# Mutating a helical minibinder against an XRE-family regulator

The target is a bacterial transcriptional regulator of the XRE family, possibly a single domain of a longer protein.

Target sequence: MKKQVEMCLGDQIRSERYRKNLSQLSLSQQCGLHRSYIGLIERGEKNITVINCMKVANALGISLSELIARVESSLISRDCLAEVS

The binding site was a largely hydrophobic surface formed by several helices and their neighboring loops, with polar and charged groups around it. The starting design, a 76-residue minibinder, laid two helices against this surface.

Starting binder sequence: SSSPEEEEEEEEERRRNRRRLRFQIIAFREFLDFLRRFSREARREGASRSVQREIRRLQRRFRRRLRRLEARLARR

A model of the two together, with the target as the first chain:
Amino acid sequence: MKKQVEMCLGDQIRSERYRKNLSQLSLSQQCGLHRSYIGLIERGEKNITVINCMKVANALGISLSELIARVESSLISRDCLAEVS
Amino acid sequence: SSSPEEEEEEEEERRRNRRRLRFQIIAFREFLDFLRRFSREARREGASRSVQREIRRLQRRFRRRLRRLEARLARR
């Protein structure tokens, strides 16, 4: 379950980065964060801090609230139901 | 009313729906834990008051959604 939230957040950040045609390096530069940190976050391998999450959202041109709403929607989607047998 | 096969299909659908709902509830509880961590960090790290209010608003909204999901599970 913890893996699901962090994975969903990473997926939403990656998806929006792709939409903006940004590399991980470019996004990291806009956020003032290290490229490797962006990579870890996108893969769900690190718990992003709230300050850094806001920096990432701002660099992507979306609000923190919008990013979090997308994570919520992803958690409710069919992908979150894949464990039902 | 209906044949035994139709009753089994209906019961299986109800079981799938209950499992789906339980999974959503677990996911929302985990999400609220995530937001509680964000709230603590925002206070500790000195995030602006507007950011802190935004996180609290999100917590309240998701708490209400979770309560509705739990009520739906109780109704079956």
């Amino acid at each position: 379950m913890k893996k699901q939230v962090e994975m969903c957040l990473g997926d939403q950040i990656r998806s929006e980065r792709y939409r903006k045609n940004l590399s991980q390096l470019s996004l990291s530069q806009q956020c003032g964060l290290h490229r490797s940190y962006i990579g870890l976050i996108e893969r769900g391998e690190k718990n992003i801090t709230v300050i850094n999450c806001m920096k990432v959202a701002n660099a992507l041109g979306i609000s923190l609230s919008e990013l979090i709403a997308r994570v919520e929607s992803s958690l409710i989607s069919r992908d979150c139901l894949a464990e039902v047998s | 009313s209906s044949s035994p096969e139709e009753e089994e299909e209906e019961e299986e659908e109800r079981r799938r729906n209950r499992r789906r709902l339980r999974f959503q509830i677990i996911a929302f509880r985990e999400f609220l834990d995530f937001l509680r961590r964000f709230s603590r960090e925002a206070r500790r790290e000195g995030a602006s008051r507007s950011v802190q209010r935004e996180i609290r608003r999100l917590q309240r909204r998701f708490r209400r959604r979770l309560r509705r999901l739990e009520a739906r599970l109780a109704r079956r």

Every structure and binding outcome here was predicted by computer, and none was measured. Each step made a mutation in the best binder so far, called the reference, and compared the variant with it. The starting design was the first reference.

## 1. R65Y

Binder Arg65, on the second helix, formed a salt bridge with target Glu72. The R65Y variant was predicted to bind about as well as the reference, and it was not kept.

Tyrosine has no positive charge to pair with the glutamate, and it only grazed that residue. The salt bridge therefore seemed to contribute little in this setting.

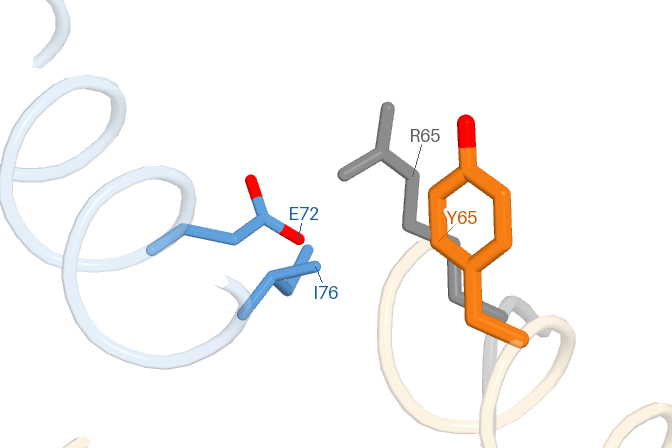
Binder mutation R65Y near target Glu72 and Ile76, with the old side chain in gray, the new one in orange and target residues in blue. The close-ups each come from a single predicted structure, whose polar contacts are dashed; the discussion ignores those that don't recur across predictions.

## 2. E41L

Binder Glu41, on the first helix, rested against target Val50 and hydrogen-bonded to its backbone. Predicted affinity decreased with E41L, so the reference stayed.

The variant could not be placed on the target with confidence, leaving no reliable new contacts to describe. Val50 lies at the start of a helix, where exposed backbone NH groups often welcome a carboxylate. A leucine side chain cannot accept such a hydrogen bond, which may explain the loss.

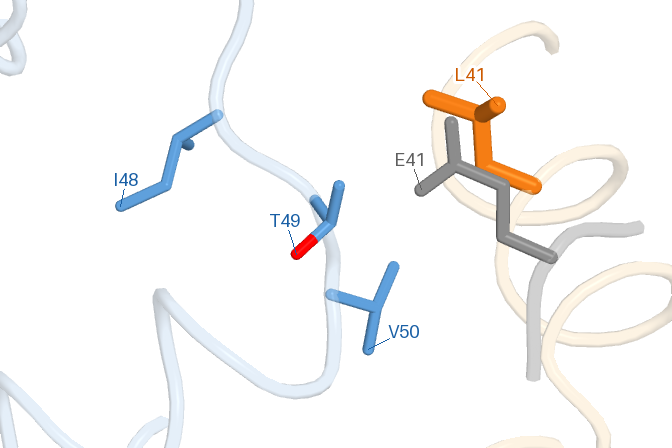
Binder mutation E41L beside target Ile48, Thr49 and Val50.

## 3. A27M

Binder Ala27, on the first helix, made only glancing contact with target Met1 and Leu75. Modelling suggested that A27M would leave binding essentially unchanged, and the alanine stayed.

The longer methionine reached target Gln4. Lying against a polar residue near the end of the chain probably buried too little hydrophobic surface to matter.

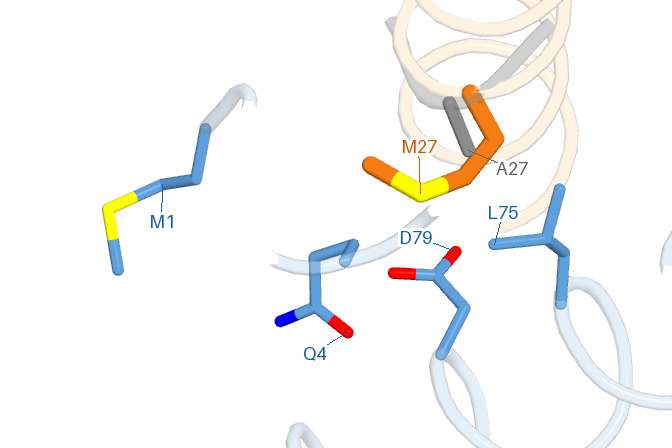
Binder mutation A27M with target Met1, Gln4, Leu75 and Asp79.

## 4. F23W

Binder Phe23, on the first helix, lay against target Met1 and Cys80. The F23W variant was expected to bind about as tightly as the reference and was not adopted.

Tryptophan kept the contact with target Met1 and exchanged Cys80 for Leu81 and Glu83. These residues lie near the target's chain ends, which may be flexible enough to accommodate either ring without favoring one.

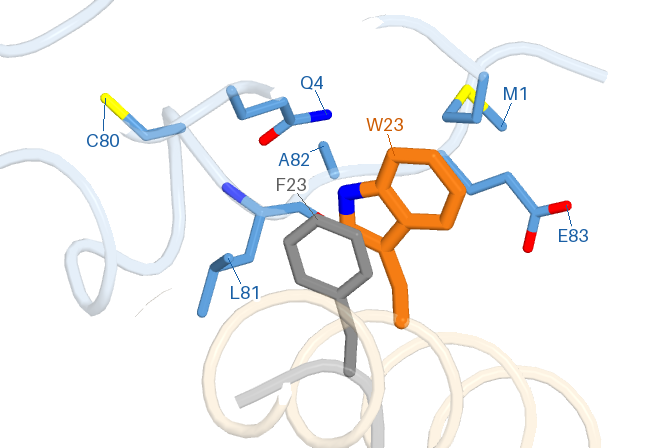
Binder mutation F23W among target Met1, Gln4, Cys80, Leu81 and Glu83.

## 5. L58F

Binder Leu58, on the second helix, touched target Ile68. Computed affinity increased with L58F, and this variant became the reference.

Phenylalanine retained the contact with target Ile68 and spread onto Ser65 and Ala69 in the same helix. The small side chains of serine and alanine plausibly left a shallow space that a broad ring could cover better than leucine. The gain came even though binder Glu54 no longer nestled against target Ser65.

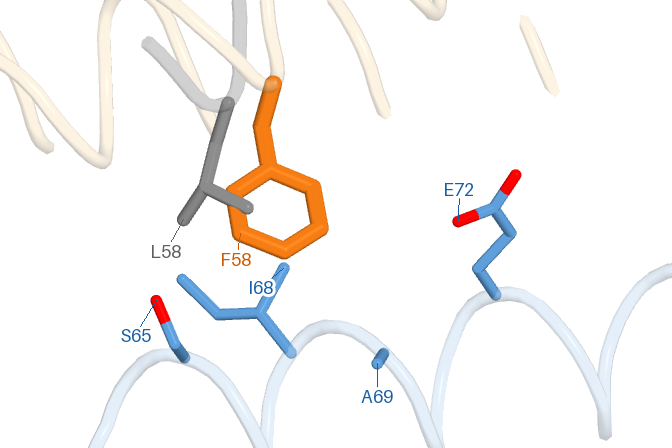
Binder mutation L58F against target Ser65, Ile68, Ala69 and Glu72.

## 6. R37T

Binder Arg37, on the first helix, hydrogen-bonded to the backbone of target Ile48, in a loop. R37T was predicted to compromise binding and was discarded.

Threonine made no lasting contact with the target. It can form hydrogen bonds, but it was probably too short to span the distance that arginine had covered to the loop.

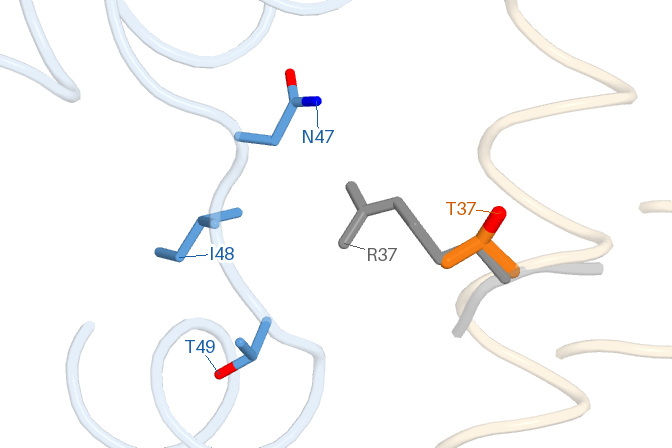
Binder mutation R37T opposite target Asn47, Ile48 and Thr49.

## 7. N17R

Binder Asn17 sat on the first helix without any consistent target contact. The N17R variant was predicted to bind less tightly than the reference, which was retained.

Arginine did not engage the target either, although farther along the helix binder Phe34 lost its contact with target Leu9. Adding a positive charge to an arginine-rich stretch might have disturbed the helix or its placement, but the contacts gave no direct explanation.

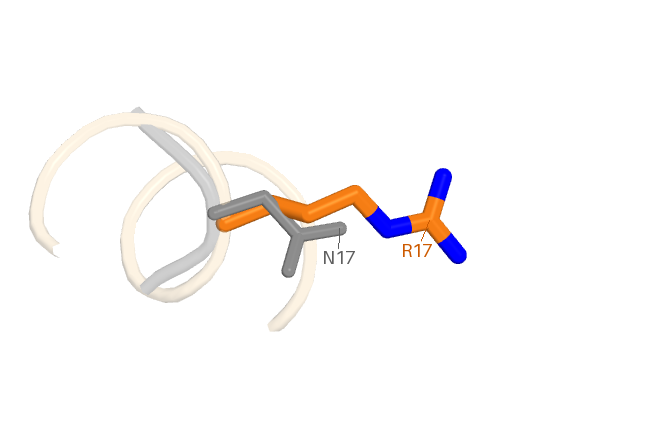
Binder mutation N17R, with the old binder laid onto the new pose and no target residue close enough to draw.

## 8. R37Q

This step returned to binder Arg37 and its hydrogen bond to the backbone of target Ile48. Modelled affinity fell with R37Q, and arginine remained in place.

Glutamine is longer than threonine and carries an amide that can donate hydrogen bonds, yet it also failed to hold on to the target. Together, the two substitutions suggested that polarity alone was insufficient, and that the position needed arginine's reach, its charged guanidinium group, or both.

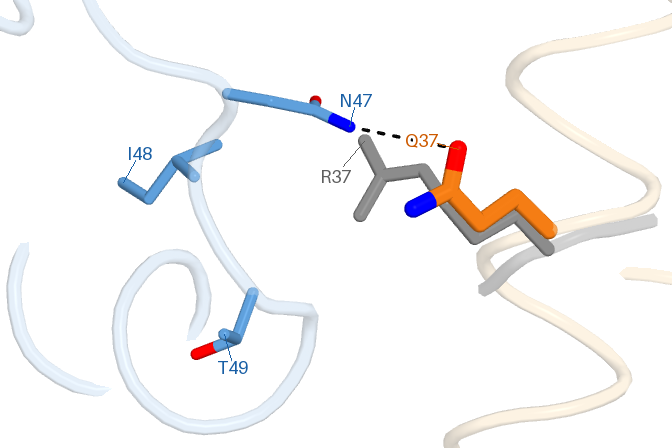
Binder mutation R37Q opposite target Asn47, Ile48 and Thr49.

## 9. E45R

Binder Glu45, toward the end of the first helix, leaned on target Ile51. According to the prediction, E45R would weaken binding, so it was dropped.

Arginine still touched target Ile51, and binder Arg37 even gained a salt bridge with target Glu6. The contacts thus did not account for the decline. One possibility was that reversing the charge created repulsion with the binder's nearby arginines.

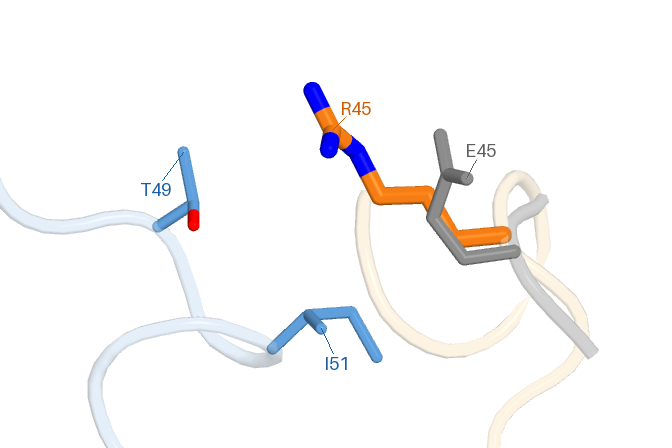
Binder mutation E45R near target Thr49 and Ile51.

## 10. A47V

Binder Ala47, in the loop joining the two helices, had no persistent contact with the target. The A47V variant was predicted to bind far more tightly than the reference and took its place, carrying L58F along.

Valine reached target Met54. Its branched hydrocarbon side chain probably covered an exposed part of the methionine, extending the hydrophobic interface to the binder's turn. It may also have restricted the loop's motion, which could help explain so large an effect from so small an addition.

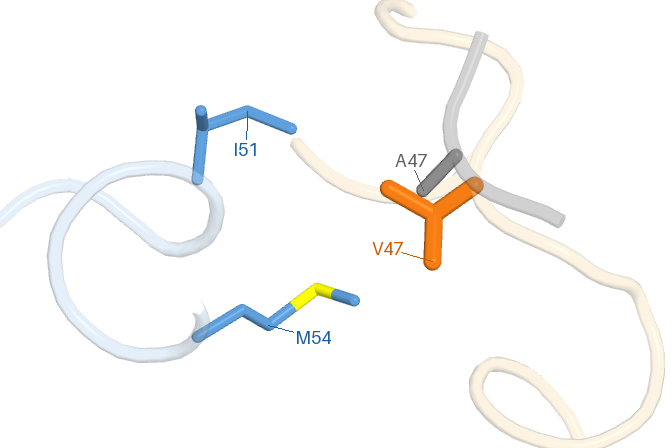
Binder mutation A47V beside target Ile51 and Met54.

## 11. R20S

In the new reference, binder Arg20 on the first helix just brushed target Asp79. Predicted affinity was maintained with R20S, and the reference did not change.

Serine made only marginal contact with target Asp79 and Glu83, while elsewhere binder Arg65 regained its salt bridge with target Glu72. A long, positive side chain appeared to be dispensable beside the target's acidic tail.

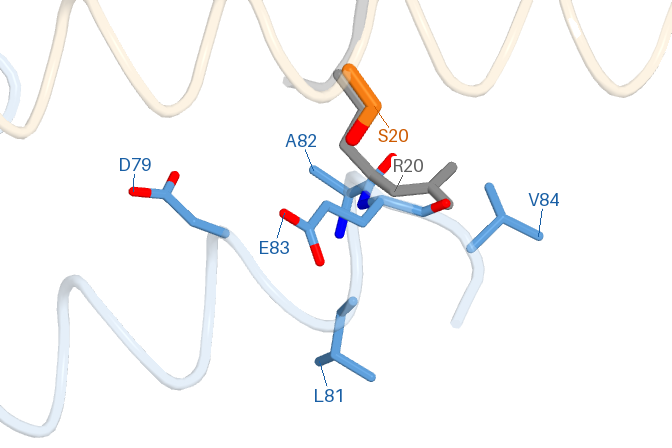
Binder mutation R20S near target Asp79, Leu81 and Glu83.

## 12. E13R

Binder Glu13, early in the first helix, made no regular contact with the target. The prediction was that E13R would leave binding much as it was, and the mutation was not kept.

Arginine also stayed clear of the target. With no partner across the interface, the sign of the charge at this position apparently mattered little.

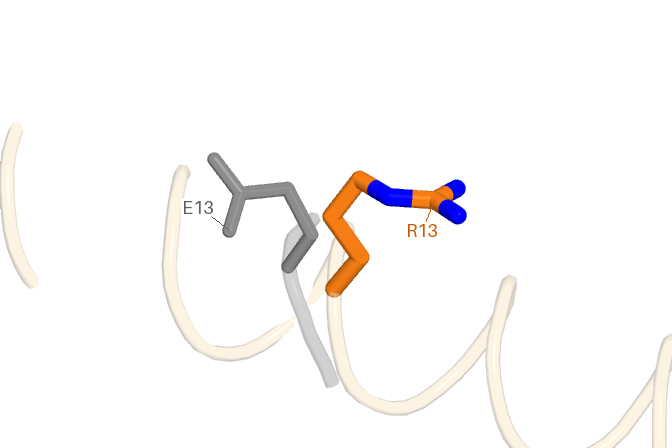
Binder mutation E13R, with no target residue close enough to draw.

## 13. L35F

Binder Leu35, on the first helix, lightly touched target Ile68. The L35F variant was predicted to bind far less tightly than the reference and was rejected.

Phenylalanine made fuller contact with target Ile68, but other contacts shifted. Binder Gln24 lost target Asp79, and binder Phe31 lost target Glu72, which instead touched binder Arg61 and formed a salt bridge with binder Arg65. Since binder Phe58 already lay over target Ile68, another ring may have crowded the area and displaced the helices. The same substitution that had helped at position 58 evidently depended on its surroundings.

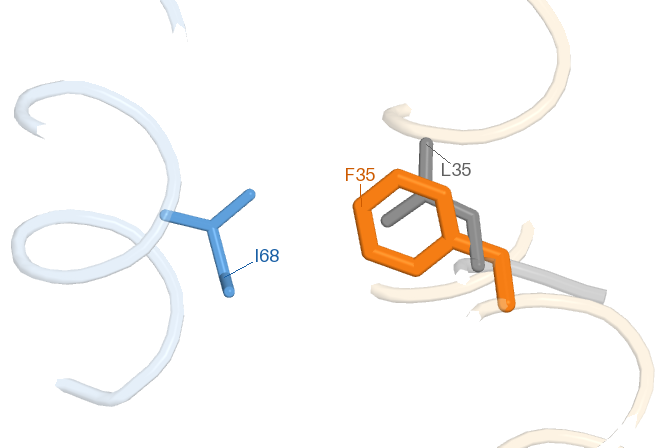
Binder mutation L35F next to target Ile68.

## 14. F62T

Binder Phe62, on the second helix, rested against target Glu72. Computed affinity rose with F62T, and the variant became the reference, with L58F and A47V retained.

Threonine had no stable target contact of its own. Binder Phe31, however, regained contact with target Ile68, while binder Gln24 lost target Asp79. The benefit was probably indirect: removing a bulky hydrophobic ring from beside a charged glutamate may have allowed the neighboring phenylalanines to settle more closely onto the target.

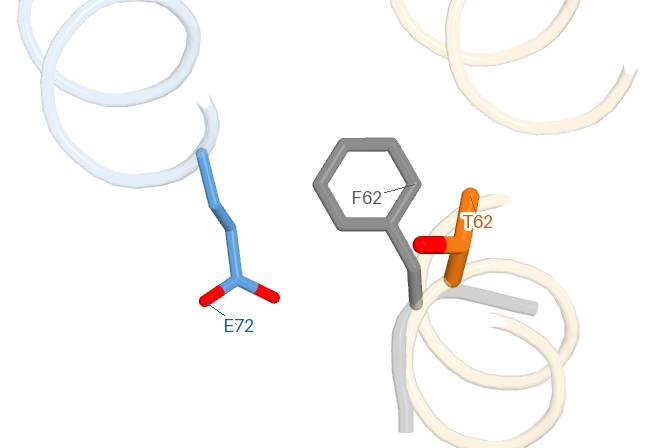
Binder mutation F62T near target Glu72.

## 15. E12Q

Binder Glu12, early in the first helix, had no sustained contact with the target. E12Q was expected to have little effect on binding, and it was not carried forward.

Glutamine likewise stayed away from the interface, so removing the charge probably changed little there. Binder Glu30 lost its contact with target Lys3 at no evident cost.

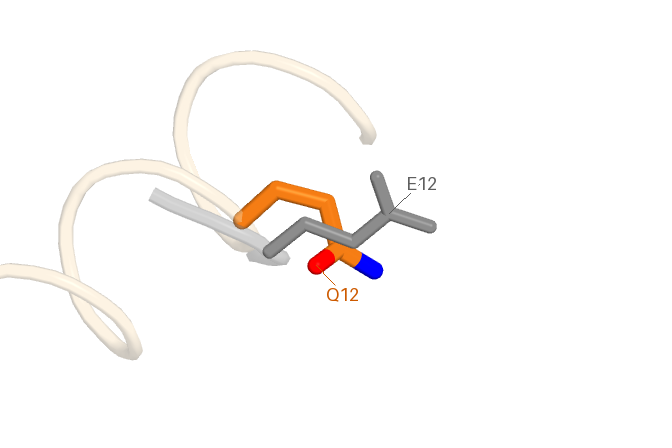
Binder mutation E12Q, with no target residue close enough to draw.

## 16. R20E

In this reference, binder Arg20 formed a salt bridge with target Asp79 and lay against target Leu81. The R20E variant was predicted to bind about as well as the reference, which stayed.

Glutamate found a different partner, lying against target Arg78 and forming a salt bridge with it. The target offered both charges here, so one pairing may have replaced the other. Because serine had also been tolerated, it seemed likely that neither pairing contributed much.

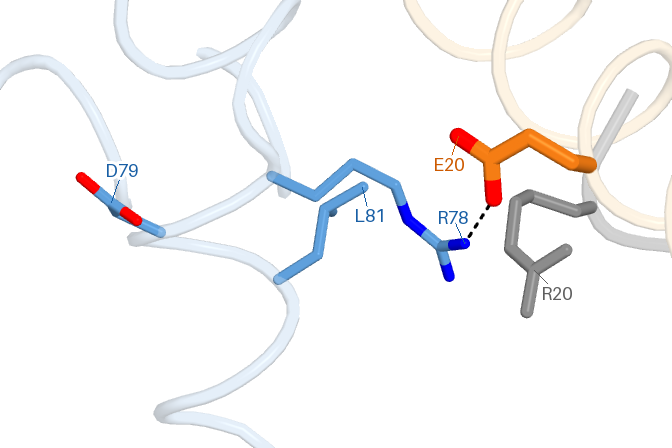
Binder mutation R20E with target Arg78, Asp79 and Leu81.

## 17. E13R

E13R was tried again, now in the reference containing F62T, where binder Glu13 still lay away from the target. Modelled affinity was maintained, and the glutamate was kept.

Once more, arginine found no partner on the target. Agreement between the two backgrounds supported the view that this position lay outside the working interface.

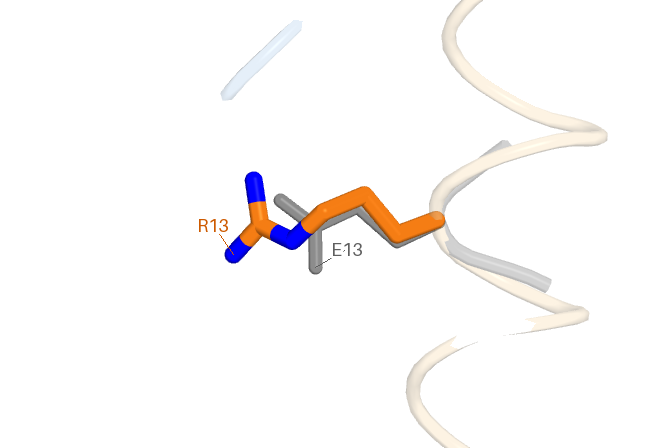
Binder mutation E13R in the F62T background, with no target residue close enough to draw.

## 18. F34M

Binder Phe34, on the first helix, covered target Val5 and Leu9. F34M was predicted to leave binding about the same and was not adopted.

Methionine kept target Val5 but lost Leu9, and binder Phe38 lost target Thr49. In exchange, binder Glu30 touched target Val5 and hydrogen-bonded to its backbone, while binder Arg37 formed a salt bridge with target Glu6. These changes may have offset one another, with the flexible methionine preserving enough of the hydrophobic cover.

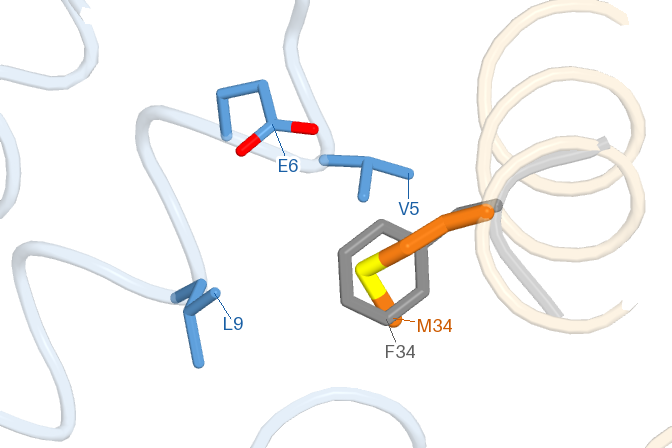
Binder mutation F34M beside target Val5, Glu6 and Leu9.

## 19. E54Q

Binder Glu54, on the second helix, had hydrogen-bonded to target Ser65 in the starting design but now only skimmed it. The E54Q variant was expected to bind as well as the reference, so no change was made.

Glutamine made the same faint contact. With binder Phe58 lying against that serine, the charge at position 54 probably had little left to contribute.

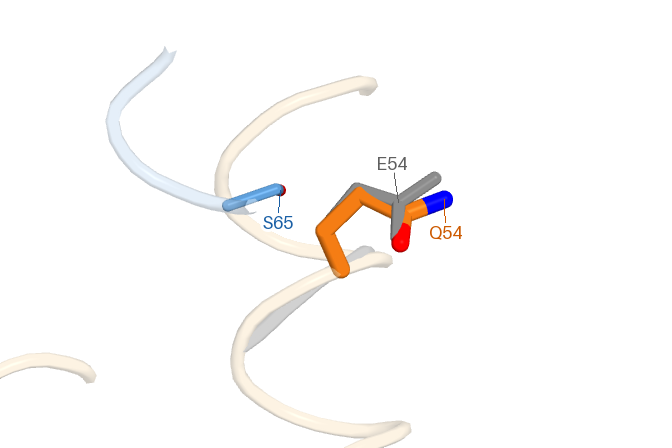
Binder mutation E54Q near target Ser65.

## The final design and what the target favors

The best design was the one from step 14, carrying A47V+L58F+F62T. It was predicted to bind far more tightly than the starting design, and its interface was modelled with confidence.

Final binder sequence: SSSPEEEEEEEEERRRNRRRLRFQIIAFREFLDFLRRFSREARREGVSRSVQREIRRFQRRTRRRLRRLEARLARR

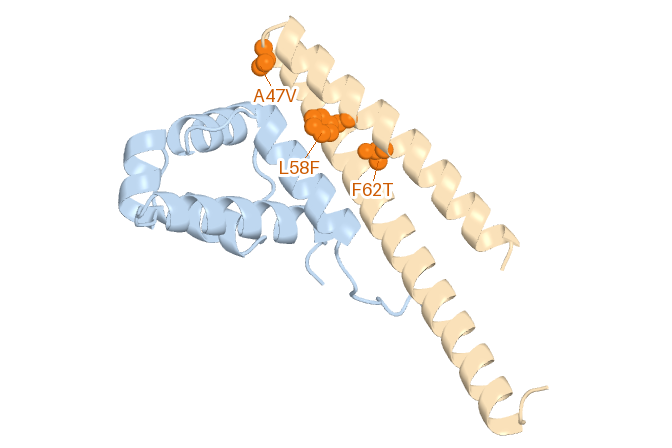
The final complex, with the target in pale blue, the binder in pale orange and the side chains that differ from the start as orange spheres.

The predictions favored a hydrophobic center built around phenylalanines. Binder Phe31 covered target Val5, Ile68, Val71, Glu72 and Leu75, binder Phe38 covered target Ile48, Thr49, Val50 and Cys53, and binder Phe28 met target Leu75 and Ile76. None of these was mutated, so their importance was inferred from contacts alone. The mutations themselves supported an aromatic ring at binder position 58, over target Ser65, Ile68 and Ala69, and a compact hydrophobic side chain at position 47, against target Met54. Position 34 accepted phenylalanine or methionine against target Val5.

Beside this center, the predictions favored keeping binder Arg37 and Glu41 for their hydrogen bonds to the target backbone at Ile48 and Val50. They preferred the small, polar threonine to phenylalanine at binder position 62, near target Glu72. Binder positions 12, 13, 20, 23, 27, 54 and 65 tolerated the substitutions tried, and trading or removing the peripheral salt bridges at 20 and 65 made little difference.

The changes to avoid, on these predictions, were shorter neutral side chains at binder position 37, leucine at 41, arginine at 17 or 45 and, above all, phenylalanine at 35, where the area around target Ile68 appeared to have no room for another ring.